# Tuning a minibinder against S-adenosylmethionine decarboxylase

The target is the S-adenosylmethionine decarboxylase proenzyme from Acidobacteriota, the precursor of an enzyme in polyamine synthesis.

Target sequence, possibly a single domain: MGSPAPLGLHLLLDLADAPFATLDDPVVVEEALVAAARTMRARVLGIHVHRLVPQGISGIVVISESHLTIHTWPERGEAAVDLFTCGDPAGAREAVAGLLAHLGAMRSRLTEILRGAGEPPAPPR

The starting binder, 86 residues long: GNLPKTVRVPVPRLDSDGVLRVFPIPRAYLRKQPKKGKLFEMEKTTAEGEEYVIEIFLKRTDEEFEFEVILKQGDKIKTTRLAVPN

The site centers on a target helix, Arg93 to His102, and the strand that follows from Met106 to Leu114. The binder's third strand pairs with that strand, while its second strand and first helix meet the target helix.

Every structure and binding change here is a computer's prediction, not a measurement. In each round, a script makes one swap in the binder, and the result is compared with the incumbent, the best design so far.

## Round 1: p.Pro24Ala

What happens when proline becomes alanine in the binder's second strand? The swap is predicted to destabilize the complex severely. Pro24 rests against the target's Glu94, Ala97 and Gly98, whereas alanine reaches only Glu94. The ring probably fills the shallow space over those small helix residues, and may also hold the backbone in shape.

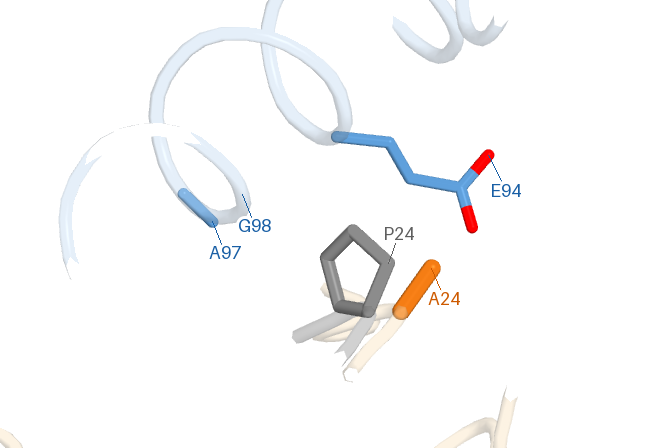
The p.Pro24Ala swap beside target Glu94, Ala97 and Gly98, with the old side chain gray, the new one orange and the target's residues blue. Throughout, dashed lines are the polar contacts of just the one model drawn; the text counts only contacts that most of the models share.

## Round 2: p.Glu43Asp

How does a shorter acid fare in the third strand? Computed binding is essentially unchanged. Aspartate loses the salt bridge to target Arg109 but keeps the backbone hydrogen bonds to Ser108 and Leu110, suggesting that strand pairing matters more here. Glu43 stays.

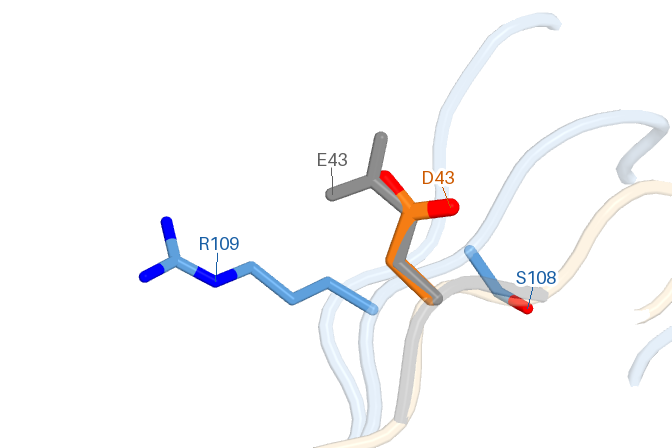
The p.Glu43Asp swap near target Ser108 and Arg109.

## Round 3: p.Tyr29Ser

Can serine stand in for tyrosine in the first helix? Computed binding goes down sharply. Tyr29 covers the target's Ala101 and Gly104, while serine only grazes Ala101. Alanine and glycine leave a low surface that likely suits a broad ring, and a new contact from binder Ile25 to Ala101 does not appear to compensate.

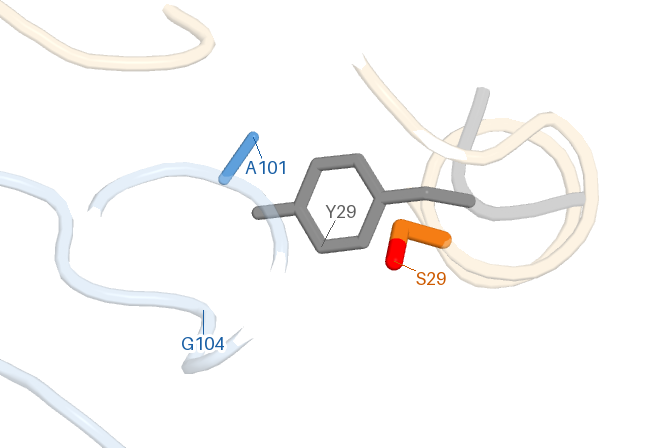
The p.Tyr29Ser swap near target Ala101 and Gly104.

## Round 4: p.Lys44Tyr

What does tyrosine do in place of a third-strand lysine? It is predicted to stabilize the complex, and this design becomes the incumbent. Lys44 forms a salt bridge with target Glu112, but also brings positive charge close to Arg93. Tyrosine still lies against Leu110 and Glu112, and hydrogen-bonds to the latter.

Relief from repulsion is a plausible reason for the gain. Neighboring changes may contribute too: binder Arg21 now forms a salt bridge with Glu112, and binder Phe23 and Met42 reach target Leu100.

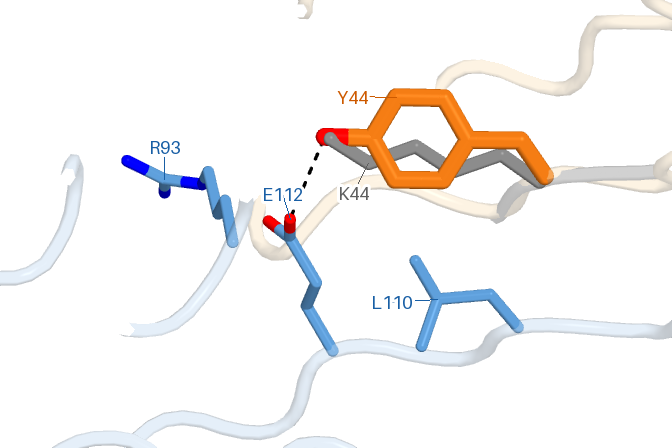
The p.Lys44Tyr swap among target Arg93, Leu110 and Glu112.

## Round 5: p.Leu39Lys

What about a charge early in the third strand? The variant is inferior by the score, so Leu39 stays. Both side chains only brush target Met106, which explains little. The effect may be indirect, since neighboring Phe40 loses contact with the target's Leu100 and Ala101.

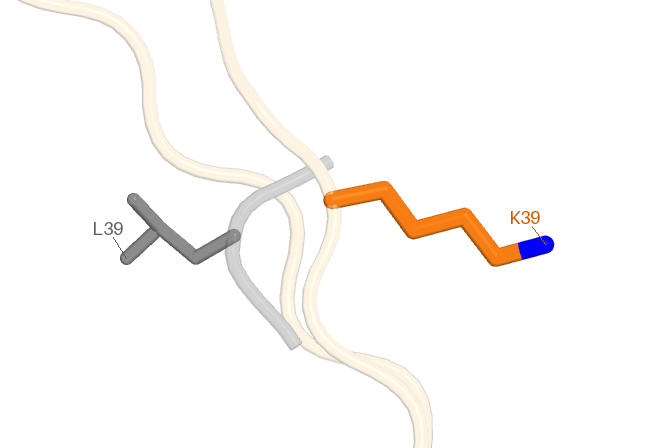
The p.Leu39Lys swap, with no target residue close enough to draw.

## Round 6: p.Ile77Glu

Does an acid in the sixth strand make a difference? Computed binding holds about level. Neither isoleucine nor glutamate has a lasting contact with the target, and Ile77 remains.

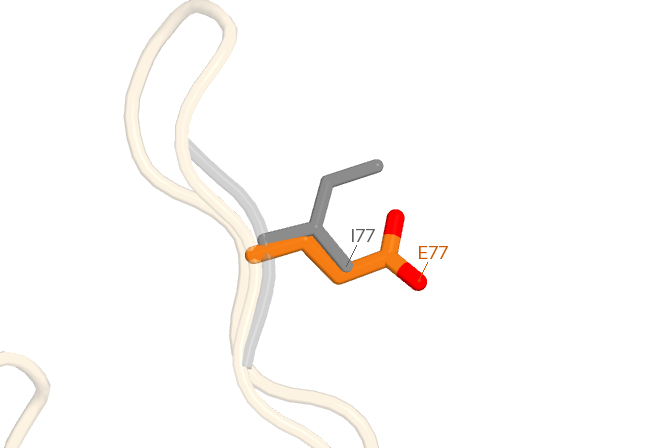
The p.Ile77Glu swap, with no target residue within drawing range.

## Round 7: p.Glu43Asp

How does aspartate fare now that Tyr44 is next door? It again ties with the incumbent by the score and is not kept. The salt bridge to target Arg109 disappears, while packing against that arginine and the backbone pairing both persist.

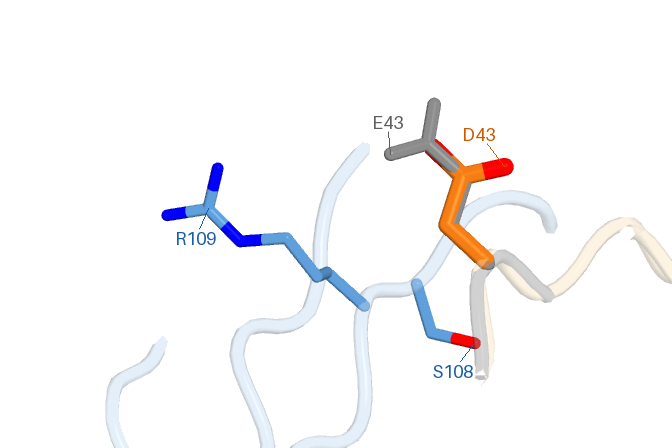
The p.Glu43Asp swap alongside target Ser108 and Arg109.

## Round 8: p.Tyr29Gln

How does glutamine serve at this helix position? It is predicted to destabilize the complex. Where tyrosine covers target Ala101 and Gly104, glutamine merely skims Ala101 and His102. Binder Phe40 also slips off Ala101 and Ala105. Together with the serine result, this suggests that the ring both covers the end of the target helix and helps seat Phe40. Tyr29 stays.

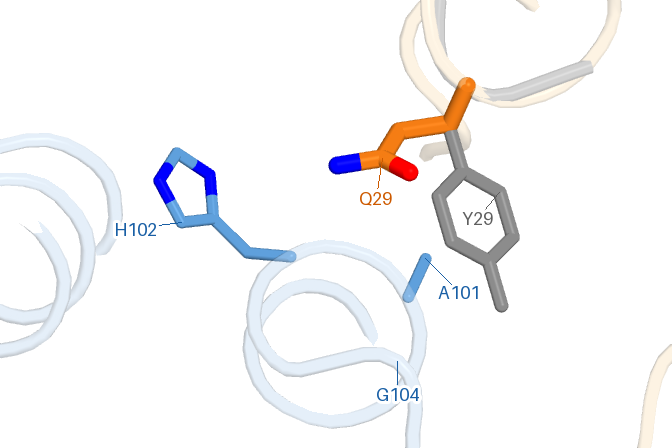
The p.Tyr29Gln swap near target Ala101, His102 and Gly104.

## Round 9: p.Arg8Tyr

What if the first strand's arginine becomes tyrosine? Computed binding hardly moves. A salt bridge to target Glu94 gives way to a glancing contact, so that charge pair seems to add little. Arg8 is retained.

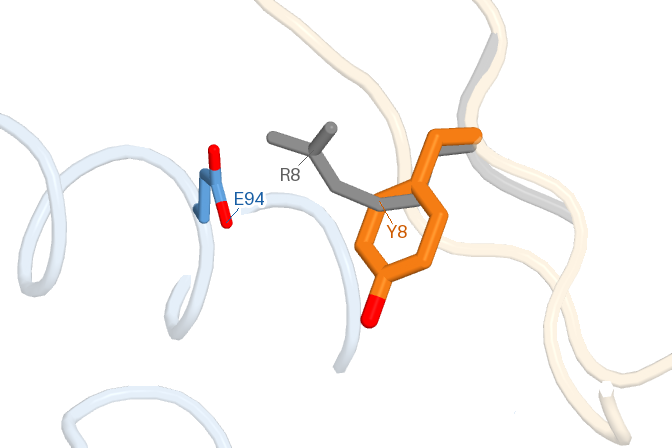
The p.Arg8Tyr swap beside target Glu94.

## Round 10: p.Thr45Gln

Does a longer polar side chain matter further along the third strand? The two designs are about equal by the score, and Thr45 stays. Both residues lean on target Thr111 and bond to Leu110 and Glu112 through backbone atoms, which the swap leaves in place.

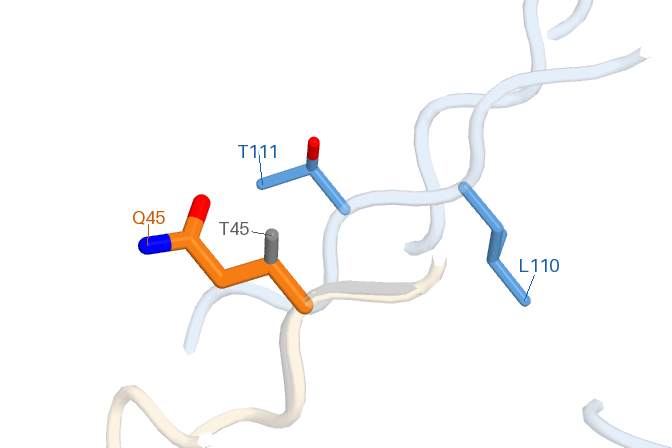
The p.Thr45Gln swap near target Leu110 and Thr111.

## Round 11: p.Phe40Tyr

What does an added hydroxyl do to this third-strand ring? It is predicted to leave the complex about as stable. Phe40 nestles against target Leu100, Ala101 and Ala105. Tyrosine keeps the Leu100 packing and hydrogen-bonds to the backbone of Ala101, perhaps an even trade for the other contacts. The incumbent stands.

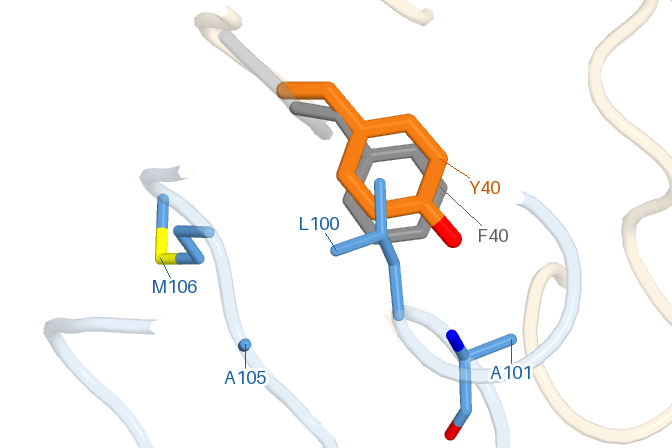
The p.Phe40Tyr swap among target Leu100, Ala101, Ala105 and Met106.

## Round 12: p.Lys38Asn

How about removing a charge near the start of the third strand? Computed binding stays much the same. Lysine and asparagine each make only slight contact with target Met106, and Lys38 remains.

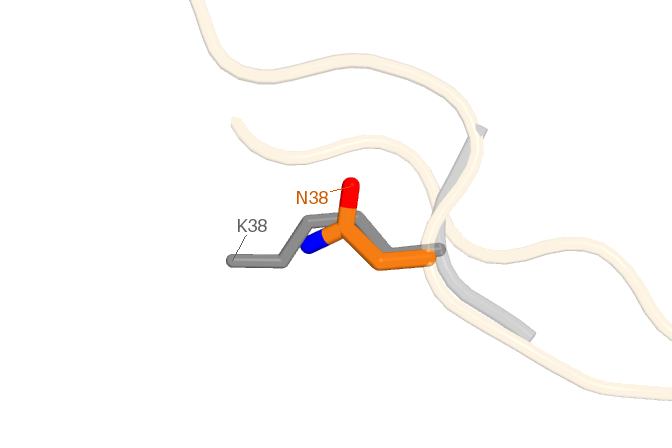
The p.Lys38Asn swap, with no target residue near enough to show.

## Round 13: p.Glu43Ala

What happens when this glutamate shrinks to alanine? The swap is neutral by the score and is not adopted. Alanine cannot form the salt bridge, yet it still touches target Arg109 and pairs with Ser108 and Leu110. The negative charge itself appears optional.

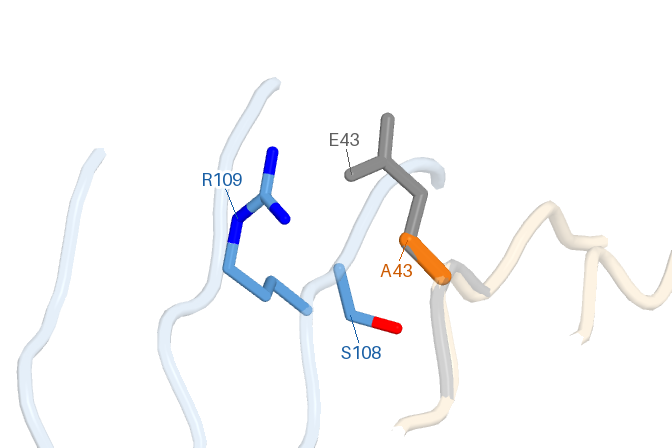
The p.Glu43Ala swap next to target Ser108 and Arg109.

## Round 14: p.Phe40Leu

Can leucine take the place of this ring? Computed binding is roughly unchanged, and Phe40 stays. Leucine gives up the target's Ala101 and Ala105 but holds on to Leu100. All three side chains tried here share that hydrophobic contact, which may be the one that counts.

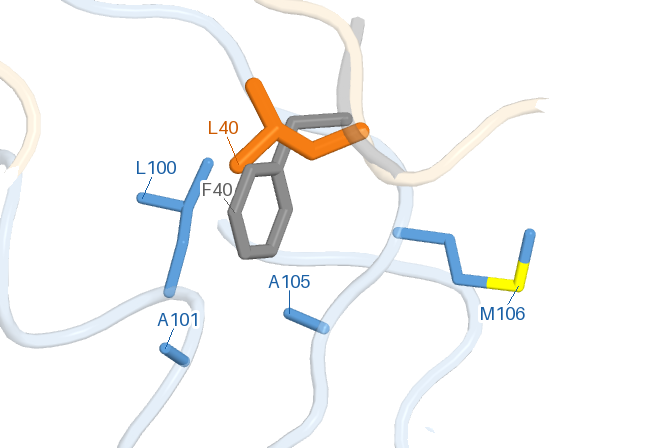
The p.Phe40Leu swap among target Leu100, Ala101, Ala105 and Met106.

## Round 15: p.Thr46Asp

What does an acid do at the far end of the third strand? No real change in the complex's stability is predicted. Both residues make only marginal contact with target Glu112, probably too little for the added like charge to tell. Thr46 is kept.

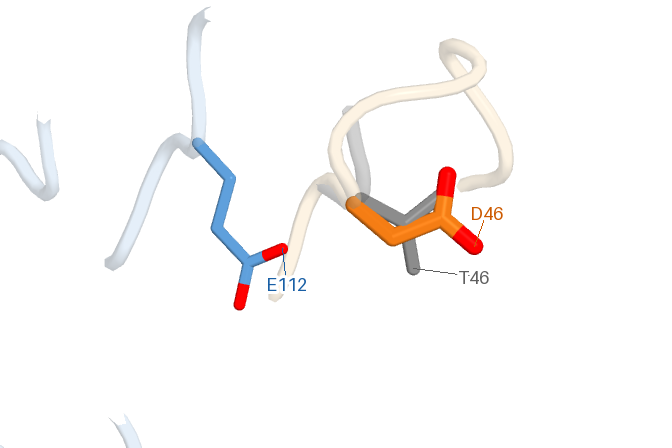
The p.Thr46Asp swap near target Glu112.

## Round 16: p.Arg21Met

How does methionine compare with arginine in the second strand? Computed binding goes up, making this the new incumbent. Arg21 forms a salt bridge with target Glu112 and both lies against Arg93 and hydrogen-bonds to its backbone. Methionine gives up those polar links and packs against Arg93 and Ala97, while binder Tyr44 gains a hydrogen bond to Arg93.

A flexible, uncharged chain probably suits the hydrocarbon stem of Arg93 and the methyl of Ala97. The gain comes even though binder Phe23 and Met42 leave Leu100 and binder Glu48 now sits near the like-charged Glu112.

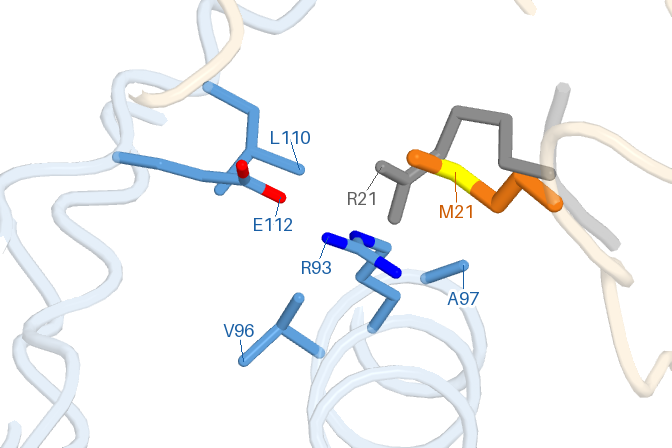
The p.Arg21Met swap among target Arg93, Val96, Ala97, Leu110 and Glu112.

## Round 17: p.Glu43Leu

What about a branched hydrophobic residue in place of this glutamate? It is on a par with the incumbent by the score, so Glu43 remains. As with aspartate and alanine, the salt bridge to target Arg109 goes and the backbone pairing survives. Leucine still rests on Arg109.

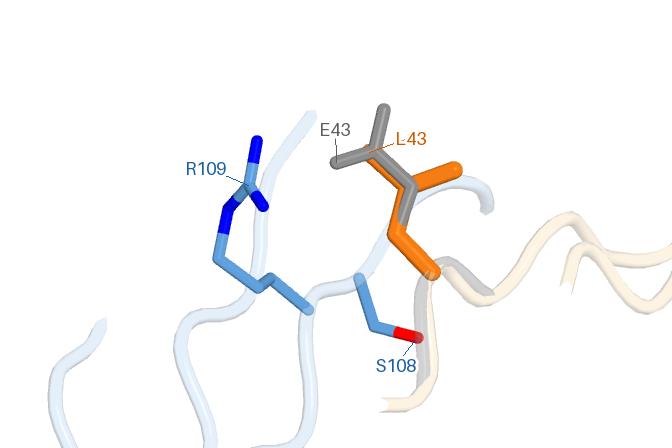
The p.Glu43Leu swap beside target Ser108 and Arg109.

## The resulting design

The best design carries p.Arg21Met/p.Lys44Tyr. It is far superior to the start by the score, and its interface is predicted with confidence.

Its sequence: GNLPKTVRVPVPRLDSDGVLMVFPIPRAYLRKQPKKGKLFEMEYTTAEGEEYVIEIFLKRTDEEFEFEVILKQGDKIKTTRLAVPN

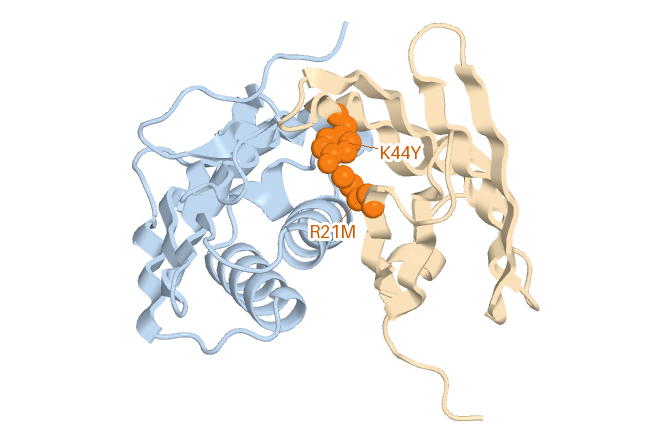
The whole final complex, with the target pale blue, the binder pale orange and the side chains changed from the start as orange spheres.

## What this target wants from a binder

The predictions favor a paired strand with close packing over the adjacent helix. Binder residues 41, 43 and 45 bond through their backbones to the target's Met106, Ser108, Leu110 and Glu112. The side chains tried at 43 and 45 matter little, and the salt bridges to target Arg109 and Glu94 each appear dispensable.

Side chains count for more over the target helix. The model prefers binder Pro24 above Ala97 and Gly98, and the broad ring of Tyr29 over Ala101 and Gly104. Binder position 40 accepts phenylalanine, tyrosine or leucine against target Leu100. Near target Arg93, large uncharged residues are favored: Met21 reaching Ala97, and Tyr44 lying on Leu110 while hydrogen-bonding to Arg93 and Glu112.

By the same predictions, a binder should avoid alanine at 24, serine or glutamine at 29, lysine at 39, and positive charges crowding the target's Arg93.